Scientist: A cysteine on a strand of our target, an ADF-H domain-containing protein from Ixodidae ticks, pairs its backbone with the nanobody's CDR3 loop. Both chains are numbered sequentially, without an antibody scheme.

The target is: MSSGVTVSNEAKTVYEEVKKDKKYRYIIYHIKDERVIDVETTAERSATYADFLEQLQNYKNECRYCVFDFPCLHPR

The starting nanobody is: QVQLQESGGGLVQAGGSLRLSCAASRSLSGLASVNWYRQPPGMQRELVATIMGDGGTDYADSVKGRFTISRDRARNTVYLQMNSLKPEDTGVYYCNAIILDEALDLFVIYWGQGTQVTVSS

The two are predicted to dock like this:
Amino acid sequence: MSSGVTVSNEAKTVYEEVKKDKKYRYIIYHIKDERVIDVETTAERSATYADFLEQLQNYKNECRYCVFDFPCLHPR
Amino acid sequence: QVQLQESGGGLVQAGGSLRLSCAASRSLSGLASVNWYRQPPGMQRELVATIMGDGGTDYADSVKGRFTISRDRARNTVYLQMNSLKPEDTGVYYCNAIILDEALDLFVIYWGQGTQVTVSS
Repeated sequence: MSSGVTVSNEAKTVYEEVKKDKKYRYIIYHIKDERVIDVETTAERSATYADFLEQLQNYKNECRYCVFDFPCLHPR
Repeated sequence: QVQLQESGGGLVQAGGSLRLSCAASRSLSGLASVNWYRQPPGMQRELVATIMGDGGTDYADSVKGRFTISRDRARNTVYLQMNSLKPEDTGVYYCNAIILDEALDLFVIYWGQGTQVTVSS
């Protein structure tokens, strides 16, 4: 069953850079034209979950997708 | 897809209490966290409280000891109990949930519409 949302090539590439290459701690994606997931923000390996939650302050009223590789899902 | 609905806001005198609710349209399997933010008049939105999928909690320094976040799994609802309210607590309160979408292997960030809290002196 196909979803109504697709993922851009850049979004796929940076996803692998989190999961395999351990280059980024997290990536925040936006939804372009309500159908395409595309890269908005990347963060370095030093970022914490608390840093991630603080970043979300800038995205009110908008749904977003993310991928992250946190060693502990604790805010601090 | 998940819809979040905040409720419980209103006008209350300083020193009073309110309990906010964030009701999810379905169970929150794969939950990373539910978070409360607030936006005071003319200011940027700020993080207030977090409850993790495993139950761990954290609070902004400005609300520690006065606010308590909790989760009722059976009702798919997260609460923010706000005691000893101050005029500085005035603002629009938003809940947000970060939930794994297993089909996409991505977390999705959902926001509610917000509920107004006004604390008068």

Colleague: All structures and binding effects here are computed rather than measured. Each round mutates the nanobody's running best, and only improvements carry forward.

Scientist: Are glutamate in place of Leu106 and isoleucine in place of Phe107 likely to hurt the interaction?

Colleague: Yes, the predicted harm is large, with no reliable pose. Leu106 lies against target Tyr15 and Tyr65, while Phe107 touches target Phe68 and pairs with that cysteine, Cys66. This aromatic surface may suit neither a charge nor a lost ring.

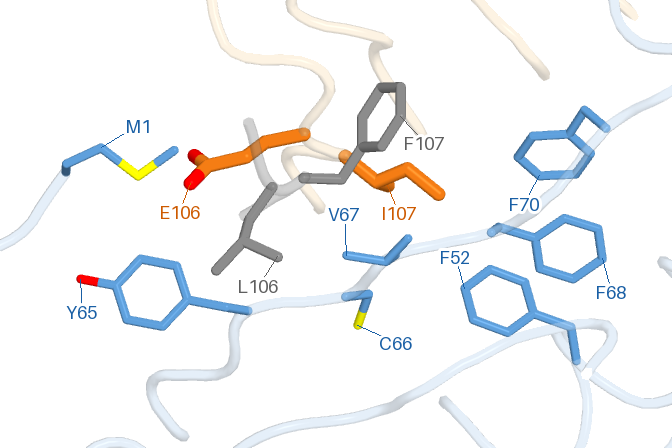
Glu106 and Ile107 near target Tyr65 and Phe68, with old side chains gray, new ones orange and the target blue. Each close-up shows one of several predicted models, with close polar atoms joined by dashes; the text follows the consensus of the predictions, so the two can differ.

Scientist: Could leucine in place of Ile98, aspartate in place of Leu104 and tyrosine in place of Phe107 cost some grip?

Colleague: Yes, the modelled grip loosens. Leu98 keeps target Phe52 and adds Leu56, and Tyr107 keeps the strand pairing. But Asp104 gives up target Tyr65, and the binder's Arg45 nears the like-charged target Lys60.

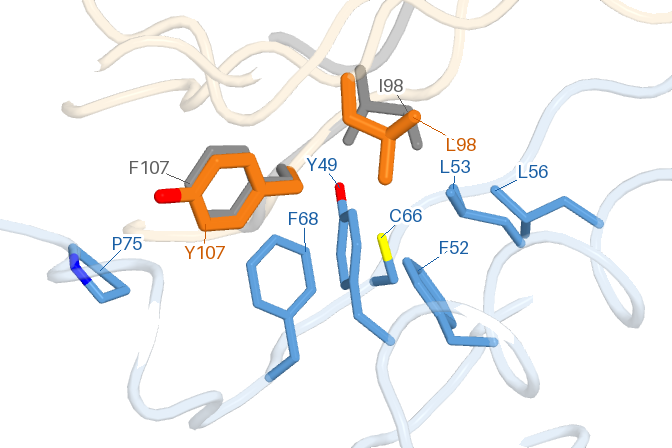
Leu98 and Tyr107 near target Phe52, Leu56 and Phe68.

Scientist: Do arginine in place of Ile98 and isoleucine in place of Asp105 make it stickier?

Colleague: No, likely far less sticky, and no pose is convincing. A charge replaces the hydrophobic contact with target Phe52, and isoleucine cannot make Asp105's hydrogen bond to target Tyr15.

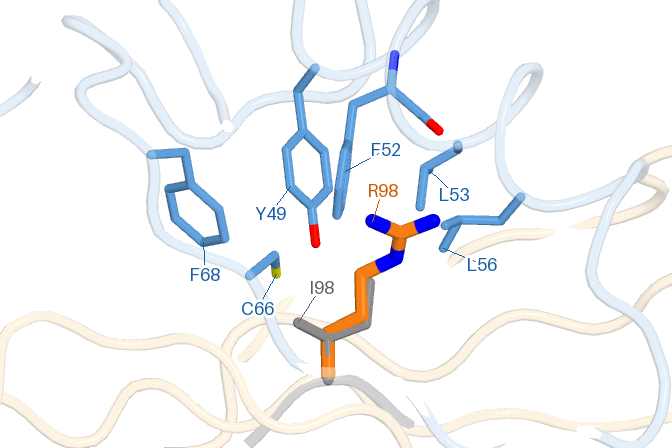
Arg98, overlaid on the earlier pose, near target Phe52.

Scientist: Do phenylalanine in place of Met52 and tyrosine in place of Phe107 cost us anything?

Colleague: No, predicted binding gains, making this the running best. In CDR2, the new ring keeps target Tyr49 and Pro75 and adds Leu73 and His74, while the binder's Asp54 gains a hydrogen bond to that histidine. Tyr107 adds packing against target Cys66. Either mutation could be responsible.

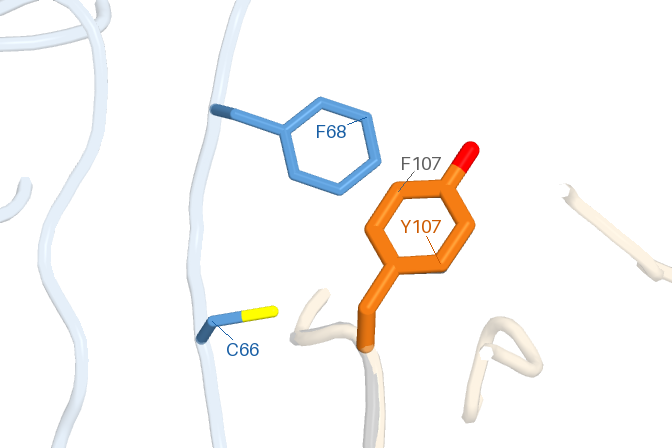
Tyr107 beside target Cys66 and Phe68.

Scientist: With alanine in place of Asp54 and tyrosine in place of Leu104, does it hold more tightly?

Colleague: Seemingly not; its predicted grip loosens. Alanine forfeits the bond to target His74, and Tyr104 leaves target Tyr65 for Met1, at the chain's tip, perhaps a poorer anchor.

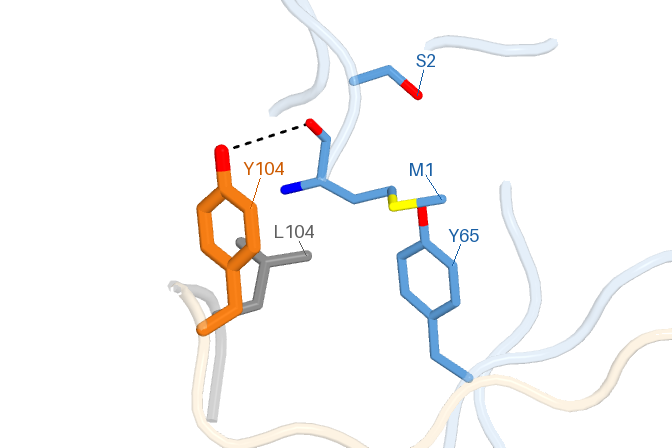
Tyr104 near target Met1 and Tyr65.

Scientist: Gain, loss or no change from arginine in place of Ser33, valine in place of Thr50 and asparagine in place of Ile98?

Colleague: A large predicted loss, without a dependable pose. Thr50 only grazes target Leu53, so the likelier causes are arginine crowding Ser33's bond to target Tyr49, or polar asparagine facing target Phe52.

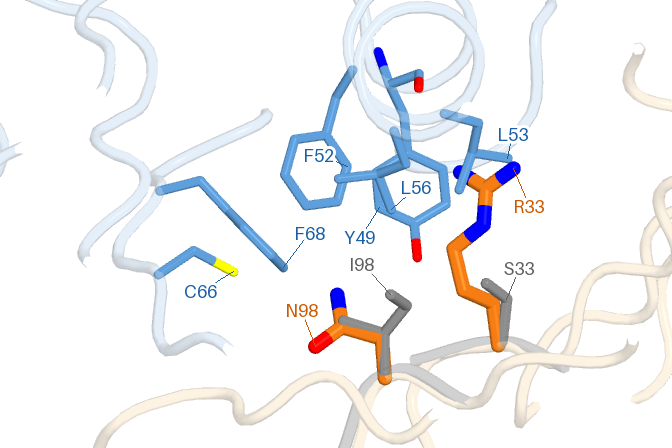
Arg33 and Asn98, overlaid on the earlier pose, near target Tyr49 and Phe52.

Scientist: Would asparagine in place of Asp58 and arginine in place of Tyr110 hurt the interaction?

Colleague: No, they should help, and this becomes the running best. The positions still touch target Pro75 and Cys63 respectively, and the binder's Arg45 gains packing with target Gln57. The contacts don't really explain the improvement.

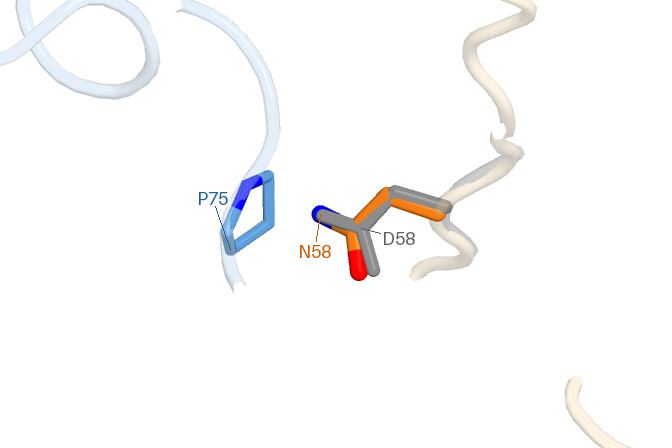
Asn58 beside target Pro75.

Scientist: Could arginine in place of Thr57 and glycine in place of Asn96 weaken the grip?

Colleague: Yes, it loosens in the prediction. Position 57 makes no lasting contact either way, and glycine loses a faint touch on target Leu56. The binder's Phe52 also leaves target Pro75, so the effect may be indirect.

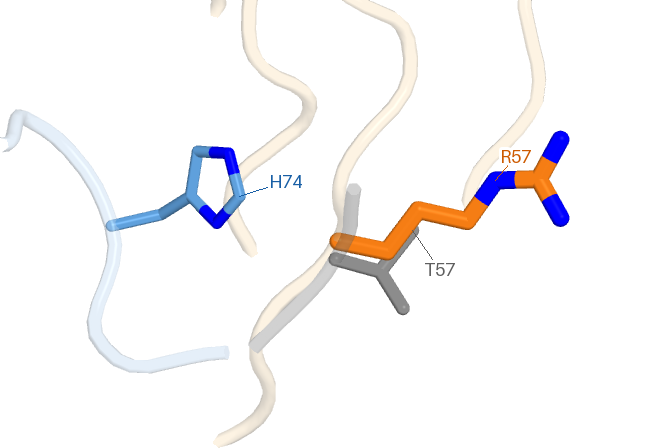
Arg57 with target His74.

Scientist: Is it stickier with glutamate in place of Ala32 and tyrosine in place of Arg110?

Colleague: No, likely much less sticky. Glu32, in CDR1, bonds to target Tyr49 and meets Phe68, while Tyr110 keeps target Cys63. But the binder's Arg45 loses its bond to target Asn61, and placing a charge against Phe68 may be costly.

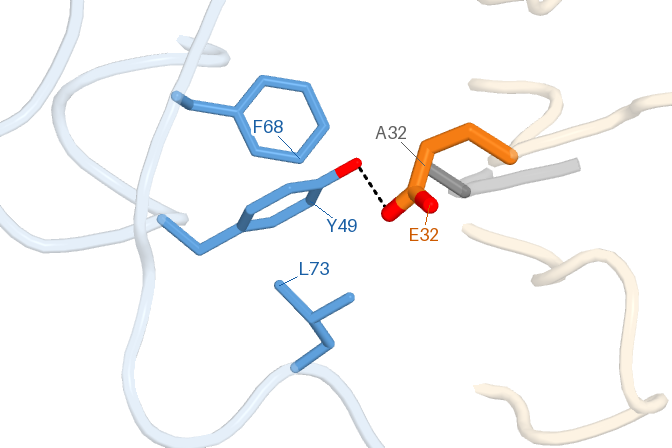
Glu32 among target Tyr49, Phe68 and Leu73.

Scientist: Is there a cost to methionine in place of Ile98 and phenylalanine in place of Arg110?

Colleague: Yes, much predicted binding is lost. Met98 reaches beyond target Phe52 to Cys66 and Phe70, but Phe110 scarcely meets target Cys63. The binder's framework also loses contacts with target Gln57 and Asn61, suggesting a shifted fit.

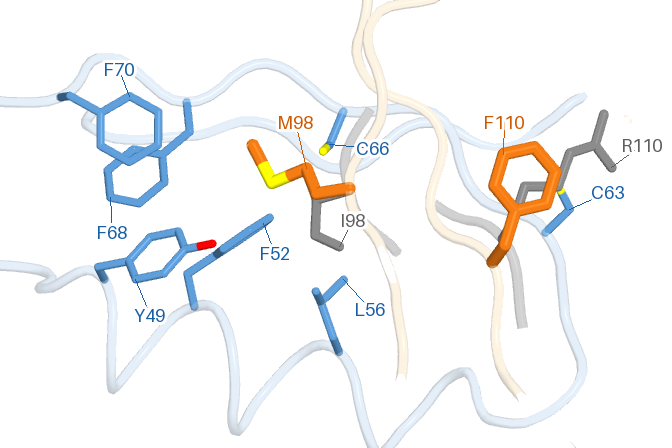
Met98 and Phe110 near target Phe52, Cys63 and Phe70.

Scientist: Does tryptophan in place of both Ser33 and Leu104 hold on more tightly?

Colleague: Seemingly not; the modelled grip loosens greatly. Trp33 spreads over target Phe52, Leu53, Phe68, Phe70 and Leu73, and Trp104 adds hydrophobic neighbors around target Tyr65. Yet hydrogen bonds to target Tyr49 and Asn61 vanish, so the bulk may displace the binder.

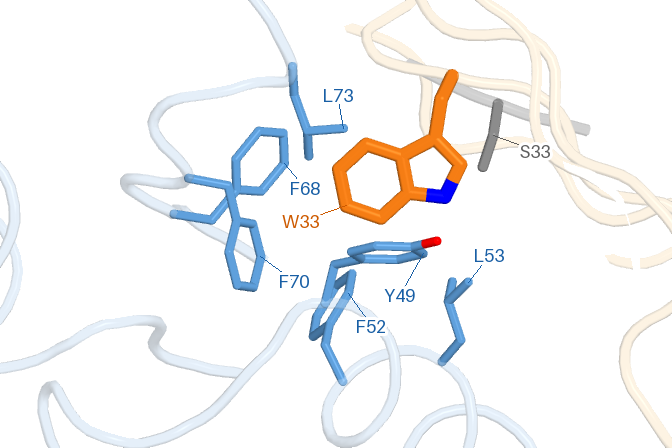
Trp33 among target Tyr49, Phe52 and Phe68.

Scientist: Gain or loss from glutamate in place of Asn58 and threonine in place of both Ile98 and Asp101?

Colleague: A large computed loss, with the pose uncertain. Asn58 touches target Pro75, and Asp101 just brushes target Tyr65. Smaller, polar threonine may cover target Phe52 poorly compared with Ile98, though no mutation is isolated.

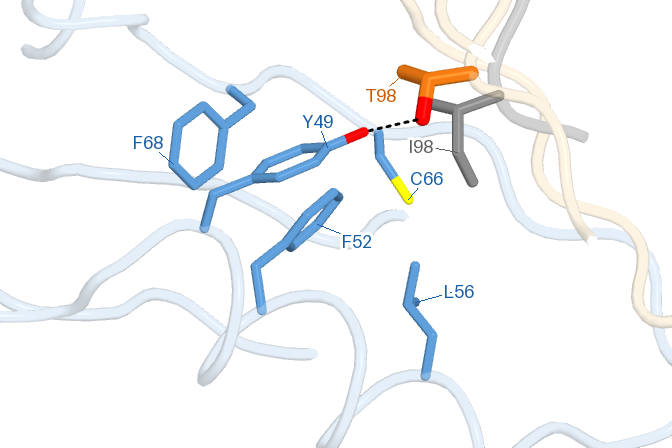
Thr98 near target Phe52 and Leu56.

Scientist: Is aspartate in place of Ser33, Leu106 and Tyr107 likely to hurt?

Colleague: Yes, probably severely; no credible pose emerges. The original residues meet target Tyr49, Tyr15, Tyr29, Tyr65 and Phe68. Carboxylates would have to shed water against those rings with little in return.

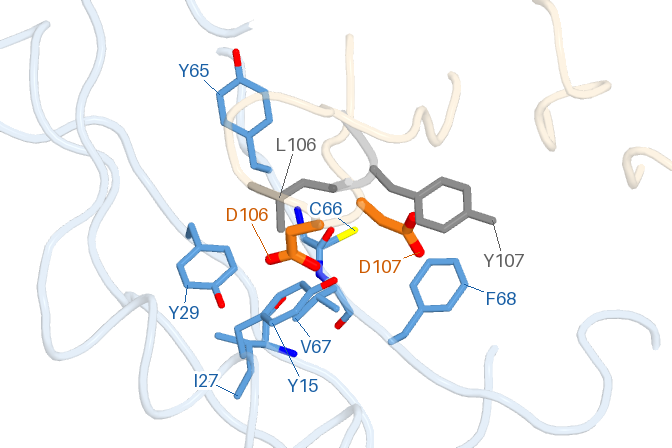
Asp106 and Asp107, overlaid on the earlier pose, near target Tyr65 and Phe68.

Scientist: Could glycine in place of Ala32 and asparagine in place of Asp54 cost some grip?

Colleague: Yes, the expected grip loosens sharply. Gly32 loses a light touch on target Phe68, and Asn54 trades one on target His74 for Cys72. The binder's Phe52 leaves target His74 and Pro75, so these modest changes may unseat CDR2.

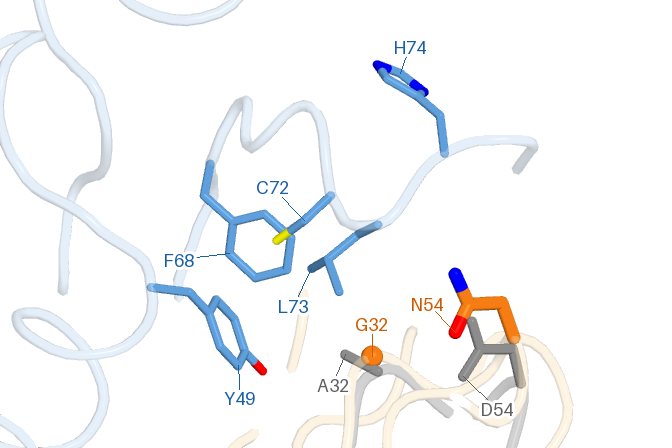
Gly32 and Asn54 near target Tyr49, Cys72 and His74.

Scientist: Do tyrosine in place of Gly56, arginine in place of Leu104 and glutamine in place of Arg110 make it stickier?

Colleague: Yes, likely stickier, and all three enter the running best. Tyr56 rests against target His74, which glycine hardly reaches. Arg104 replaces packing on target Tyr65 with a hydrogen bond, and Gln110 keeps target Cys63. The binder's Arg45 also bonds to target Tyr59's backbone. Together these may outweigh lost contacts with target Pro75 and Tyr29.

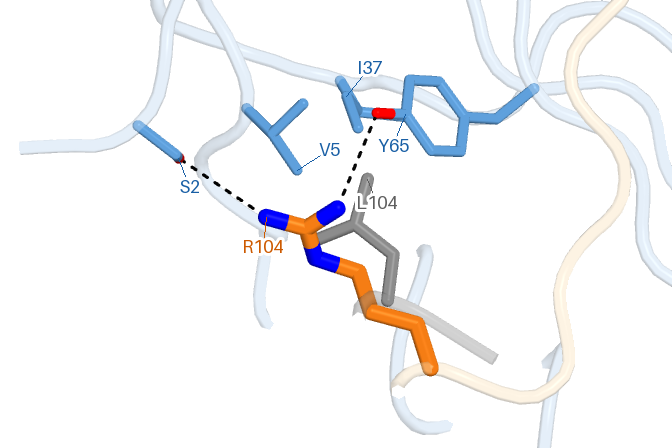
Arg104 beside target Tyr65.

Scientist: Do glutamate in place of Ser33, serine in place of Asn35 and methionine in place of Ile109 cost us anything?

Colleague: Yes, predicted binding falls steeply, leaving no trustworthy pose. Ser33 and Asn35 meet target Tyr49 and Leu53. Ile109 nestles among target Ile28, Phe52, Leu56 and Cys66 while pairing backbones with Arg64, a job that may suit a branched, strand-favoring residue better.

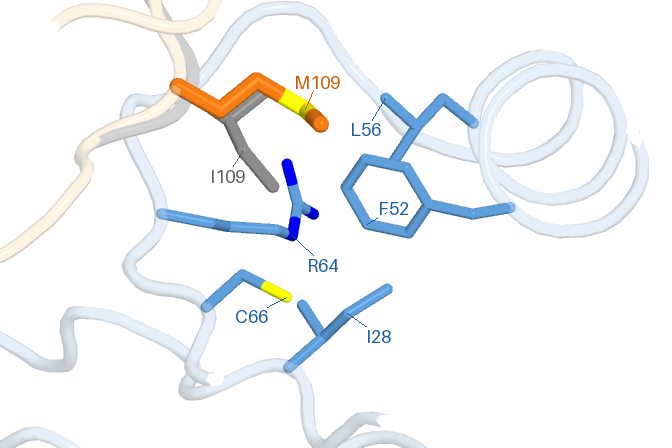
Met109, overlaid on the earlier pose, near target Ile28, Phe52 and Leu56.

Scientist: With glycine in place of Asp54 and tryptophan in place of Ile109, is the hold tighter?

Colleague: Seemingly not; it is predicted far looser, with no settled pose. Glycine cannot make the side-chain bond to target His74, and tryptophan may overfill Ile109's pocket.

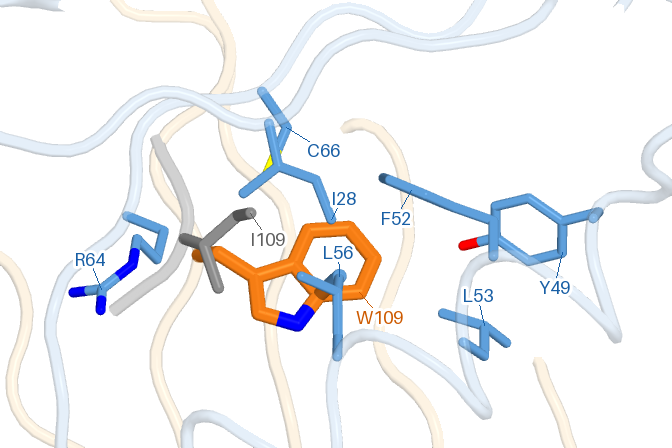
Trp109 among target Ile28, Phe52 and Leu56.

Scientist: Gain, loss or no change from tyrosine in place of Ser33, alanine in place of Asp54 and phenylalanine in place of Tyr107?

Colleague: A large predicted loss, and the pose is unreliable. Phe107 pairs with target Cys66 in the starting design, so I suspect bulk beside target Tyr49 and the missing bond to target His74.

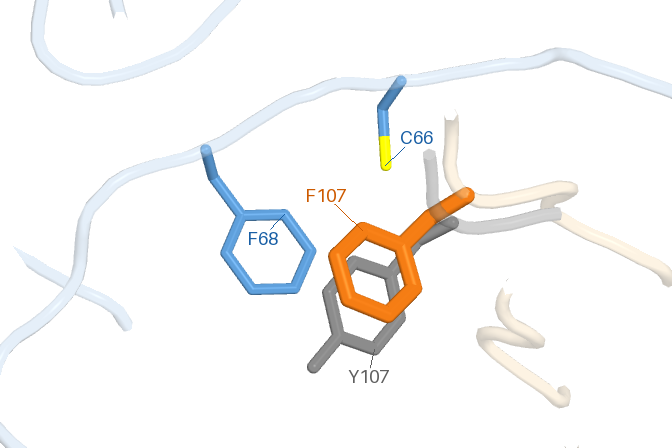
Phe107 beside target Cys66 and Phe68.

Scientist: Which design is best overall?

Colleague: The one carrying Phe52, Tyr56, Asn58, Arg104, Tyr107 and Gln110. It is predicted to bind far better than the start, with a confidently modelled interface.

Its sequence is: QVQLQESGGGLVQAGGSLRLSCAASRSLSGLASVNWYRQPPGMQRELVATIFGDGYTNYADSVKGRFTISRDRARNTVYLQMNSLKPEDTGVYYCNAIILDEARDLYVIQWGQGTQVTVSS

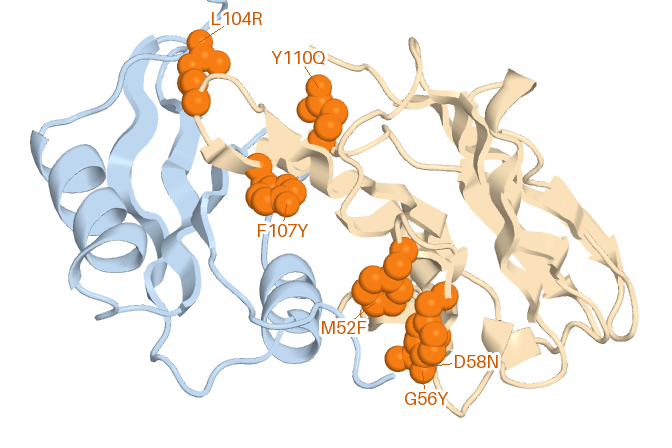
The final complex, target pale blue and binder pale orange, with mutated side chains as orange spheres.

Scientist: What does this target want from a binder?

Colleague: The predictions favor a CDR3 that pairs with target Arg64 and Cys66, with hydrophobic Leu106, an aromatic at 107, and isoleucines at 98 and 109 against target Phe52. Asp105 and Arg104 supply hydrogen bonds to target Tyr15 and Tyr65. Around target His74, they favor rings at binder positions 52 and 56 alongside Asp54. Small Ser33 bonds to target Tyr49, while the framework's Tyr37, Arg45 and Leu47 hold the target from Leu53 to Asn61.

They disfavor bulk or charge at 33, polar residues at 98, acids at 106 and 107, and replacing Asp54 or Ile109, though these mutations always come in combinations. Extra contacts alone do not promise better predicted binding, especially when existing hydrogen bonds are lost.